Client: The target is a DNA starvation/stationary phase protection protein from Mycoplasmatota, possibly just one domain of it.

Target sequence: MNQTIEALNRQVADFGVLYVKLHNYHWLVNGPQFYQLHMLFEKLYDETAERLDEIAERILQIGGVPLASLKEFLARTALLEARGNETPIEMINQTIYDFTTVNEGVRASLKTAQAEGDENTVDLLIGISRSLEKHLWMLGALEK

Starting minibinder, 63 residues: QRVYTEEEKETIEKDYRQAVDRASYKARQWIKSGGDGELREKAIEALREARKLEQKAQEALAQ

Co-folded model of the target and the binder:
Amino acid sequence: MNQTIEALNRQVADFGVLYVKLHNYHWLVNGPQFYQLHMLFEKLYDETAERLDEIAERILQIGGVPLASLKEFLARTALLEARGNETPIEMINQTIYDFTTVNEGVRASLKTAQAEGDENTVDLLIGISRSLEKHLWMLGALEK
Amino acid sequence: QRVYTEEEKETIEKDYRQAVDRASYKARQWIKSGGDGELREKAIEALREARKLEQKAQEALAQ
Repeated sequence: MNQTIEALNRQVADFGVLYVKLHNYHWLVNGPQFYQLHMLFEKLYDETAERLDEIAERILQIGGVPLASLKEFLARTALLEARGNETPIEMINQTIYDFTTVNEGVRASLKTAQAEGDENTVDLLIGISRSLEKHLWMLGALEK
Repeated sequence: QRVYTEEEKETIEKDYRQAVDRASYKARQWIKSGGDGELREKAIEALREARKLEQKAQEALAQ
């Protein structure tokens, strides 16, 4: 019935996995950029949690049921989990890759919501995409 | 039924990491440009290539 609900649930899964992945990086990062990266990954997973909540609540508002278990997240996500042995540079590159992956999914869901005339979902997804691109810009400014 | 040796798993992971690095580089160029359309398309192409290797890496990791 509502392709927007299906599309949004793919983002729920991605943000759910990303939340745990960014915690892994926050806990395990080391090296000369430790303080900057430790704080950055915390900021990113806090925002990820906020986006997850916004998307899940939007699903409920439009009559859907959000994915709400780790098993469902892993079944639907486009992301790999953290390996647990990434170097700091690998963490940065993976985060850029993952945010780009999620942003493409958000843009696709935006098109779905537009096609169904759901302007409030479009507005939400524009804001999420803008936030993801801001973080990509910040991550791209980090030195190796 | 693909069962990978330990050497094959290491190669799969290396190839995936290299593809992620290339896609991340292209994404950074796209963002630095202020959103240039050709650079976006190159970043998306690199992302698609990395995703092919991602599926293989997930299969190898599960073993």

Where does the binder sit?

Consultant: Its two helices lie against the target's loop around L80 and R83, a helix carrying N93, Y97 and E104, and another carrying E133, L136 and W137. Every structure and binding verdict here comes from computation, not experiment.

Client: Each step alters the working design, meaning the best binder so far. Are E13->Q, R28->K and R40->L tolerated together?

Consultant: No, predicted affinity falls. Binder E13 originally forms a salt bridge with target R83, R28 rests against target I96 and G140, and R40 sits near the like-charged target R107. Glutamine cannot keep that salt bridge, but the variant has no reliable placement, and no single replacement can be blamed.

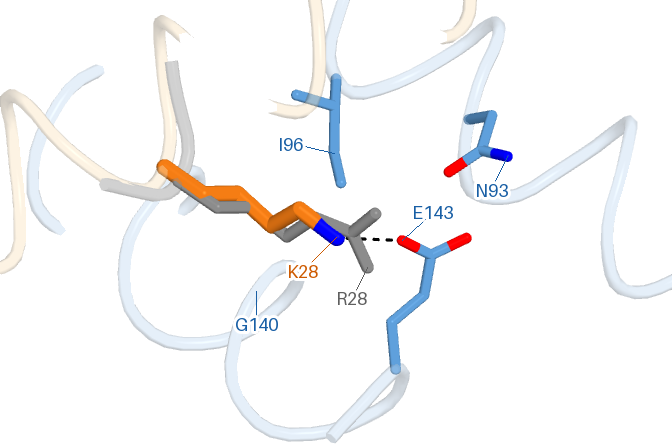
R28->K near target I96 and G140, with the old side chain gray, the new one orange and target residues blue. These views use one predicted model apiece and draw its polar contacts as dashes; the text follows the consensus of the predictions, so the two can differ.

Client: What consequence do V20->N, A27->P and R28->A have?

Consultant: Predicted binding weakens, and the binding mode becomes uncertain. V20 normally lies against target Y97, while A27 grazes target I96 and T100. Proline may disrupt the first helix, and alanine lacks the reach of R28.

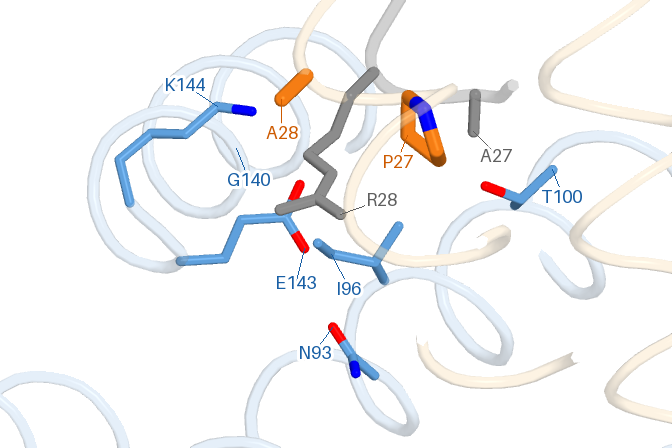
R28->A and A27->P near target I96, T100 and G140.

Client: Does I31->V make this a weaker binder?

Consultant: Yes, weaker in the prediction. I31 nestles against target E133, L136 and W137. Valine is only one carbon smaller, yet no dependable complex emerges, suggesting a close fit at this largely hydrophobic patch.

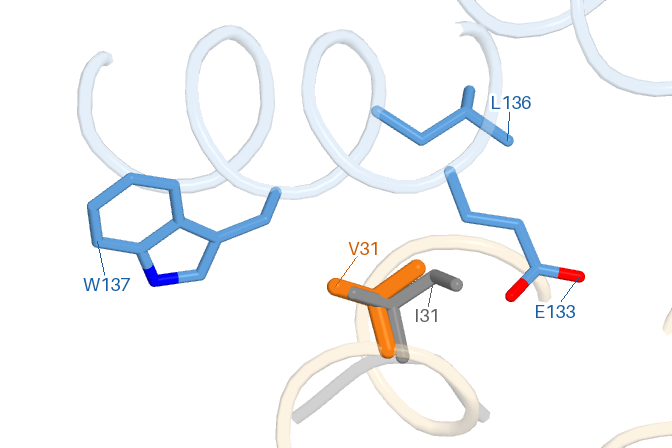
I31->V beside target E133, L136 and W137.

Client: Are E13->F, R17->K and I31->E tolerated?

Consultant: No, computed affinity drops, with the placement unresolved. Phenylalanine cannot form the E13 salt bridge, lysine keeps position 17's positive charge near target R83, and glutamate brings negative charge toward target E133. Any could contribute.

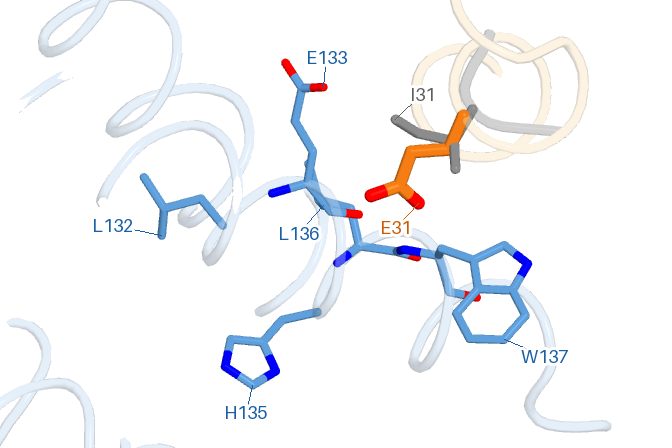
I31->E, laid onto the earlier design's pose, near target E133, L136 and W137.

Client: What does I31->R do?

Consultant: Modelled binding weakens. Arginine could in principle pair with target E133, but no trustworthy arrangement appears. Target L136 and W137 probably suit isoleucine's compact hydrocarbon better.

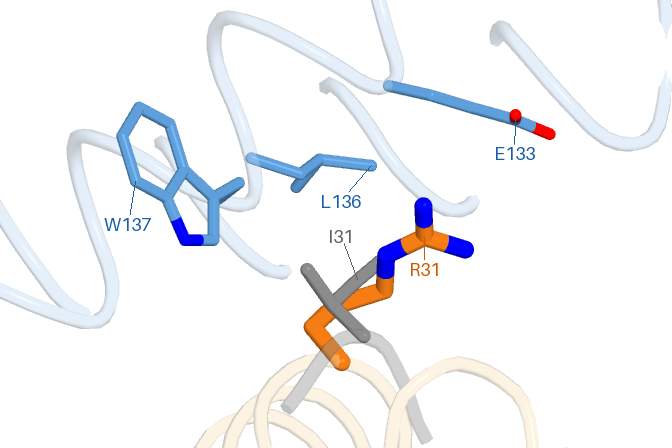
I31->R beside target E133, L136 and W137.

Client: Does A50->R weaken binding?

Consultant: Yes, predicted binding is weaker. A50, on the second helix, sits against the ring of target Y97. Arginine may be too bulky there, though the variant's position is too uncertain to confirm it.

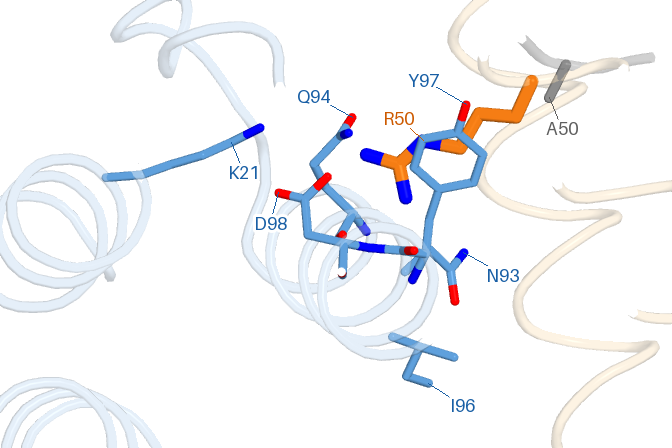
A50->R, laid onto the earlier design's pose, near target Q94, Y97 and D98.

Client: Is S24->T tolerated?

Consultant: No, expected affinity declines, and the docking is doubtful. S24 hydrogen-bonds to the backbone of target N93 and touches target I96. Threonine keeps the hydroxyl, but its extra methyl may crowd the spot.

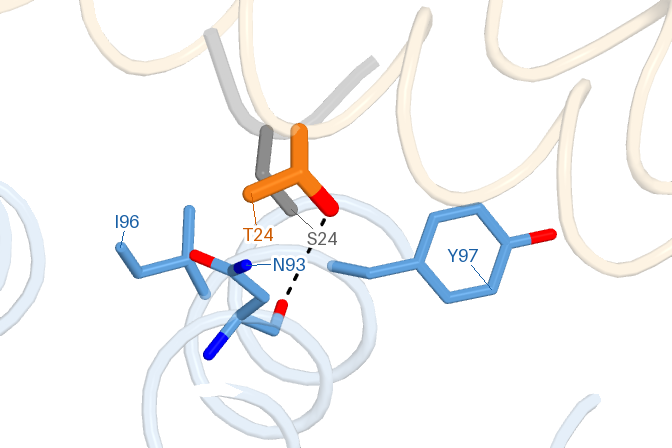
S24->T near target N93, I96 and Y97.

Client: What follows from I31->L, R40->K and R51->P?

Consultant: Predicted binding weakens, with no credible placement. Leucine reshapes the side chain facing target W137, and lysine stays positive near target R107. Proline cannot reproduce R51's hydrogen bond to the backbone of target A78 and may kink the second helix. The starting sequence remains the working design.

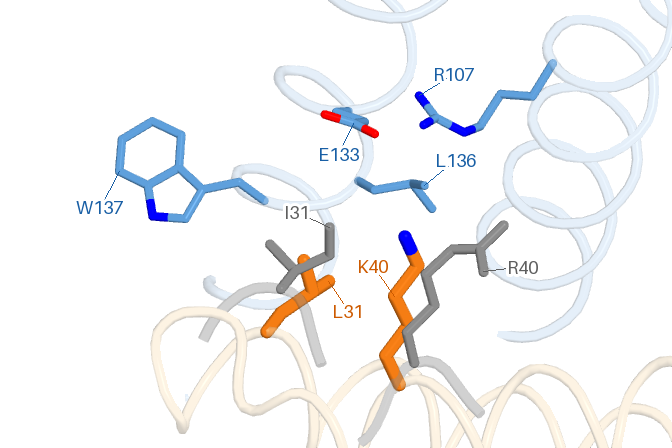
I31->L and R40->K near target R107, E133, L136 and W137.

Client: Does L61->R make a weaker binder?

Consultant: No, a far stronger one by prediction, and it becomes the working design. L61 only brushes target R83, whereas arginine lies along both L80 and R83. Elsewhere, binder R51 gains contact with target A78. The longer side chain apparently covers the loop well enough to outweigh sharing R83's charge.

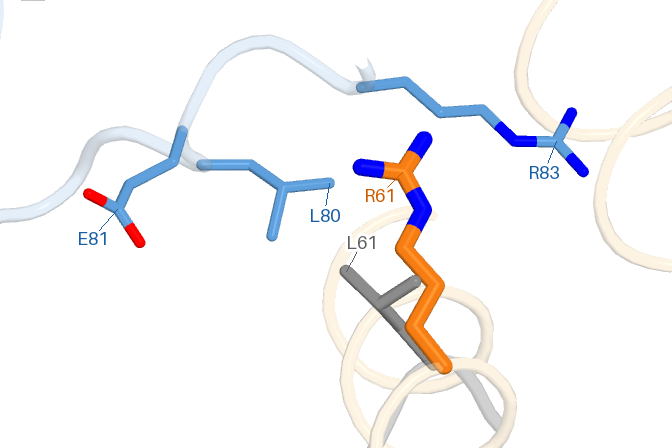
L61->R beside target L80, E81 and R83.

Client: Is L47->Y tolerated?

Consultant: No, predicted affinity falls. L47 touches target Y97 and T100. Tyrosine keeps both and adds hydrogen bonds to target T101 and E104, but binder A23, A27 and W30 lose their contacts with Y97, T100 and E133, respectively. The larger ring may unseat part of the first helix.

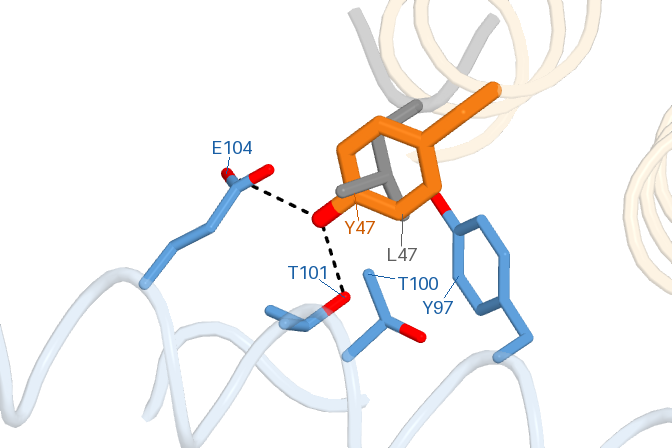
L47->Y among target Y97, T100, T101 and E104.

Client: What consequence do V20->H, R40->E and R51->Y have?

Consultant: Computed binding becomes far weaker, without a convincing complex. In the working design, V20 meets target Q94 and Y97, R40 forms a salt bridge with target E104, and R51 bonds to target A78. Reversing the charge at 40 could repel E104, and the rings could fit poorly.

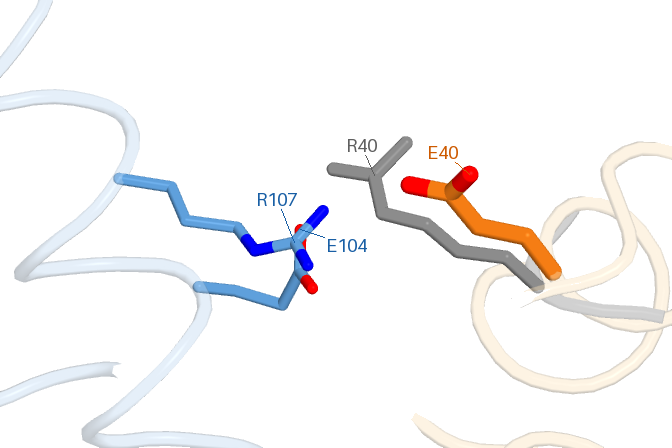
R40->E, laid onto the earlier design's pose, near target E104 and R107.

Client: Do I44->L, Q58->P and R61->S weaken binding?

Consultant: Yes, greatly in the prediction, and the placement is unreliable. Beforehand, I44 touches target E104, and Q58 and R61 both touch target L80. Serine lacks arginine's reach and proline may distort the helix, so the hold on the loop plausibly suffers.

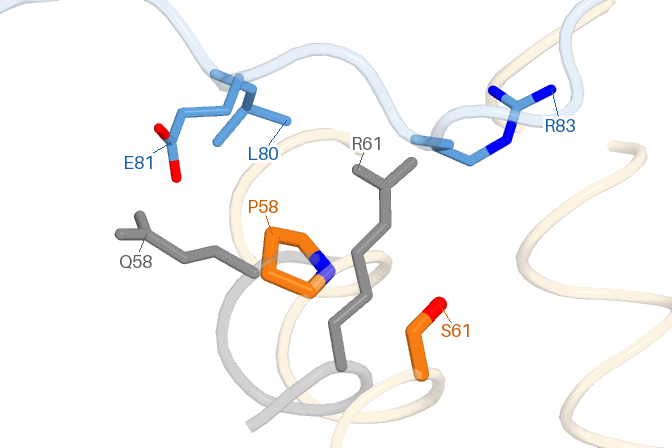
R61->S and Q58->P near target L80, E81 and R83.

Client: Are D21->N, Y25->E and R51->K tolerated?

Consultant: Yes, predicted affinity even improves, and all three join R61 in the working design. N21 keeps the hydrogen bond to target N93. E25 forms a salt bridge with target K144, where tyrosine has no lasting contact. K51 retains the bond to target A78, leans on target Y97 and hydrogen-bonds to target T101. The credit cannot be divided.

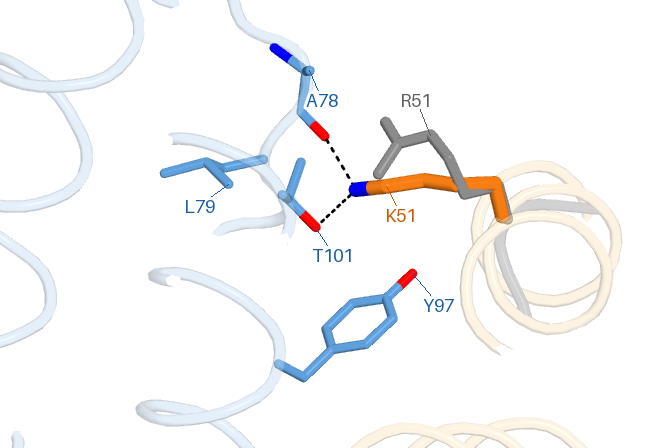
R51->K near target A78, Y97 and T101.

Client: What do Y16->S, R17->Q and L47->Y do?

Consultant: Modelled binding becomes far weaker, and the binder shifts. Serine loses Y16's contact with target L80 and hydrogen bond to target Q94. Q17 trades target E90 and Q94 for R83, and Y47 keeps target Y97 but not T100 or T101.

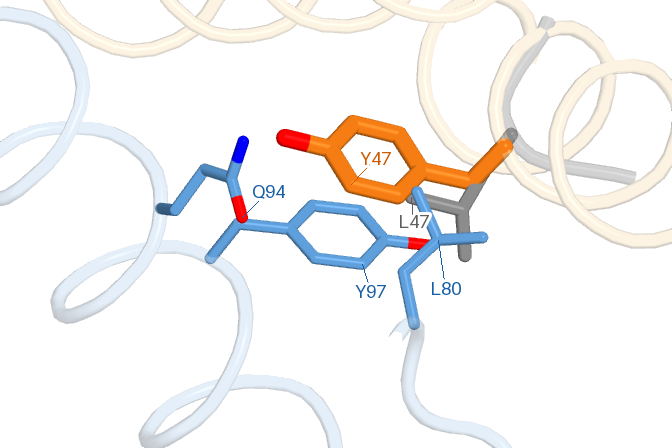
L47->Y near target L80, Q94 and Y97, with the old binder laid onto the new pose.

Client: Do I31->V, E54->T and R61->Q make a weaker binder?

Consultant: Yes, weaker as predicted by the modelling. V31 loses target E133. E54 lies against target L80 and hydrogen-bonds to target Y97, but the shorter threonine only skims them. Q61 still covers L80 and R83 and bonds to the loop backbone, so the loss may lie with the other replacements.

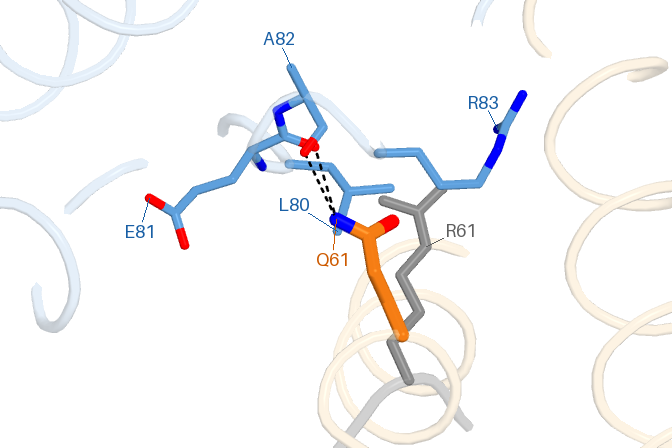
R61->Q beside target L80, E81, A82 and R83.

Client: Is A27->T tolerated?

Consultant: Yes, with predicted affinity about unchanged. Alanine touches target T100; threonine hydrogen-bonds to it and reaches target I96 and L136. Binder I31 loses target E133, perhaps offsetting the gain. The working design keeps alanine.

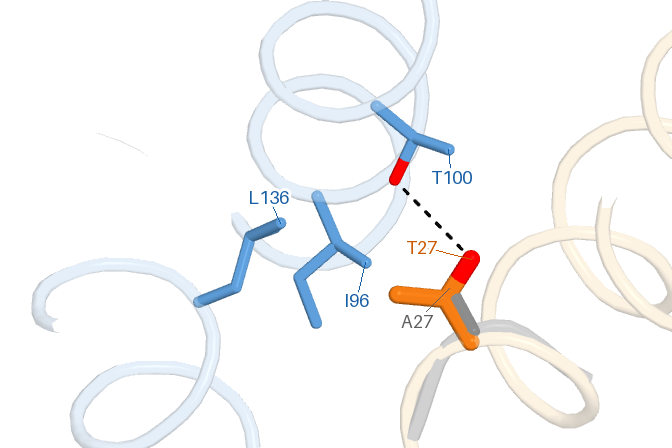
A27->T among target I96, T100 and L136.

Client: What consequence do S24->G, I31->V and E54->N have?

Consultant: Expected binding weakens. Glycine gives up serine's hydrogen bond to target N93, and V31 moves from the L136 and W137 patch to target G140 and A141. N54 bonds to the backbone of target A78 instead of to Y97. New bonds elsewhere seem not to compensate.

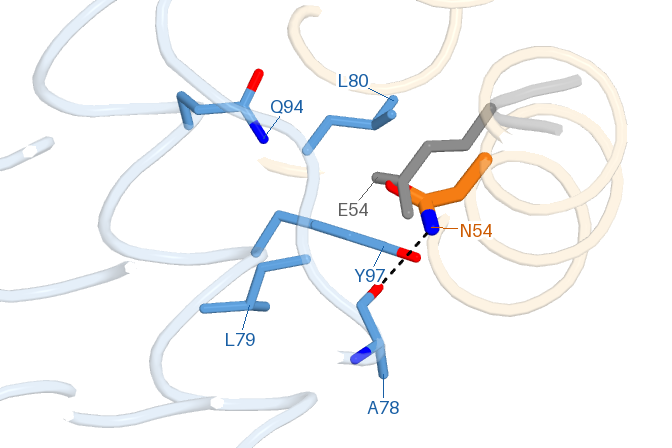
E54->N near target A78, L80 and Y97.

Client: Does I44->V weaken binding?

Consultant: No, predicted binding is essentially unchanged. Both side chains rest against target E104, so the extra carbon appears dispensable here. Isoleucine stays.

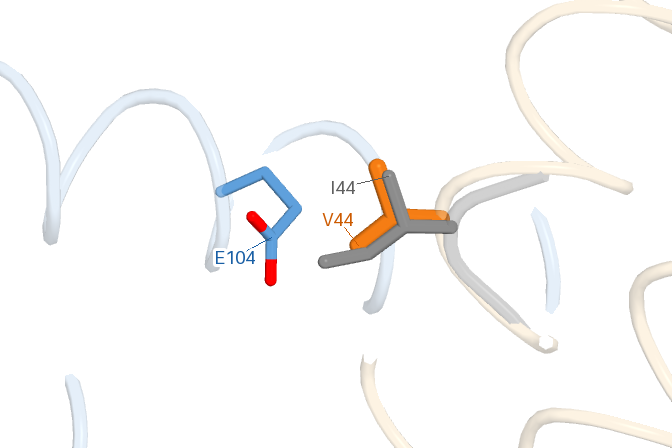
I44->V beside target E104.

Client: Are A23->G, R40->K and A57->F tolerated?

Consultant: No, predicted affinity falls sharply. Glycine loses A23's contact with target Y97, and lysine, though still positive, loses the salt bridge to target E104. F57 meets target L80 more fully than alanine does, apparently without making up the loss.

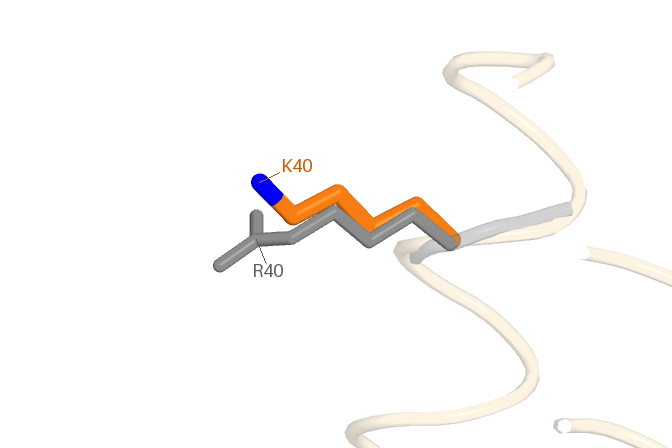
R40->K, with the old binder laid onto the new pose and no target residue close enough to be drawn.

Client: Which design is best overall?

Consultant: The one carrying D21->N, Y25->E, R51->K and L61->R. It has a confidently modelled interface and is predicted to bind far better than the start.

Final sequence: QRVYTEEEKETIEKDYRQAVNRASEKARQWIKSGGDGELREKAIEALREAKKLEQKAQEARAQ

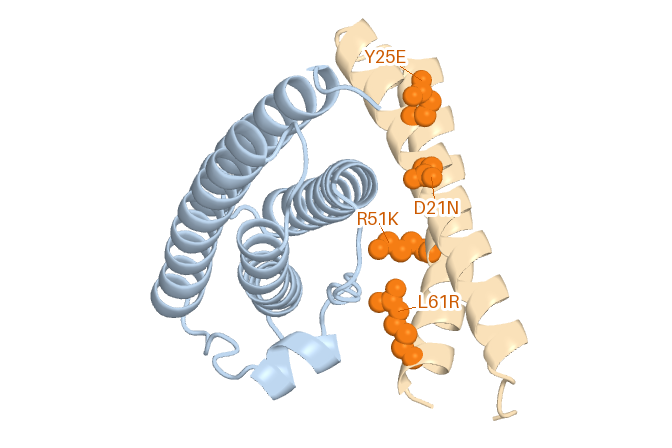
The whole final complex, with the target pale blue, the binder pale orange and the changed side chains as orange spheres.

Client: What does this target want from a binder?

Consultant: The predictions favor close hydrophobic contact around target Y97, from binder V20, A23, L47 and A50, and isoleucine at 31 against target L136 and W137. They favor a small hydroxyl at 24 beside target N93, and a long polar side chain at 61 along target L80 and R83, the clearest single gain.

They also favor N21, E25 and K51 as a set. Support for Y16 and E54 near target L80, and for R40 opposite target E104, comes only from combined replacements. Positions 27 and 44 allow modest changes.

They argue against extra bulk at 24, 47 or 50, against replacing I31 and, less directly, against proline or glycine within the helices. An added hydrogen bond seems worth little when it disturbs the neighboring fit.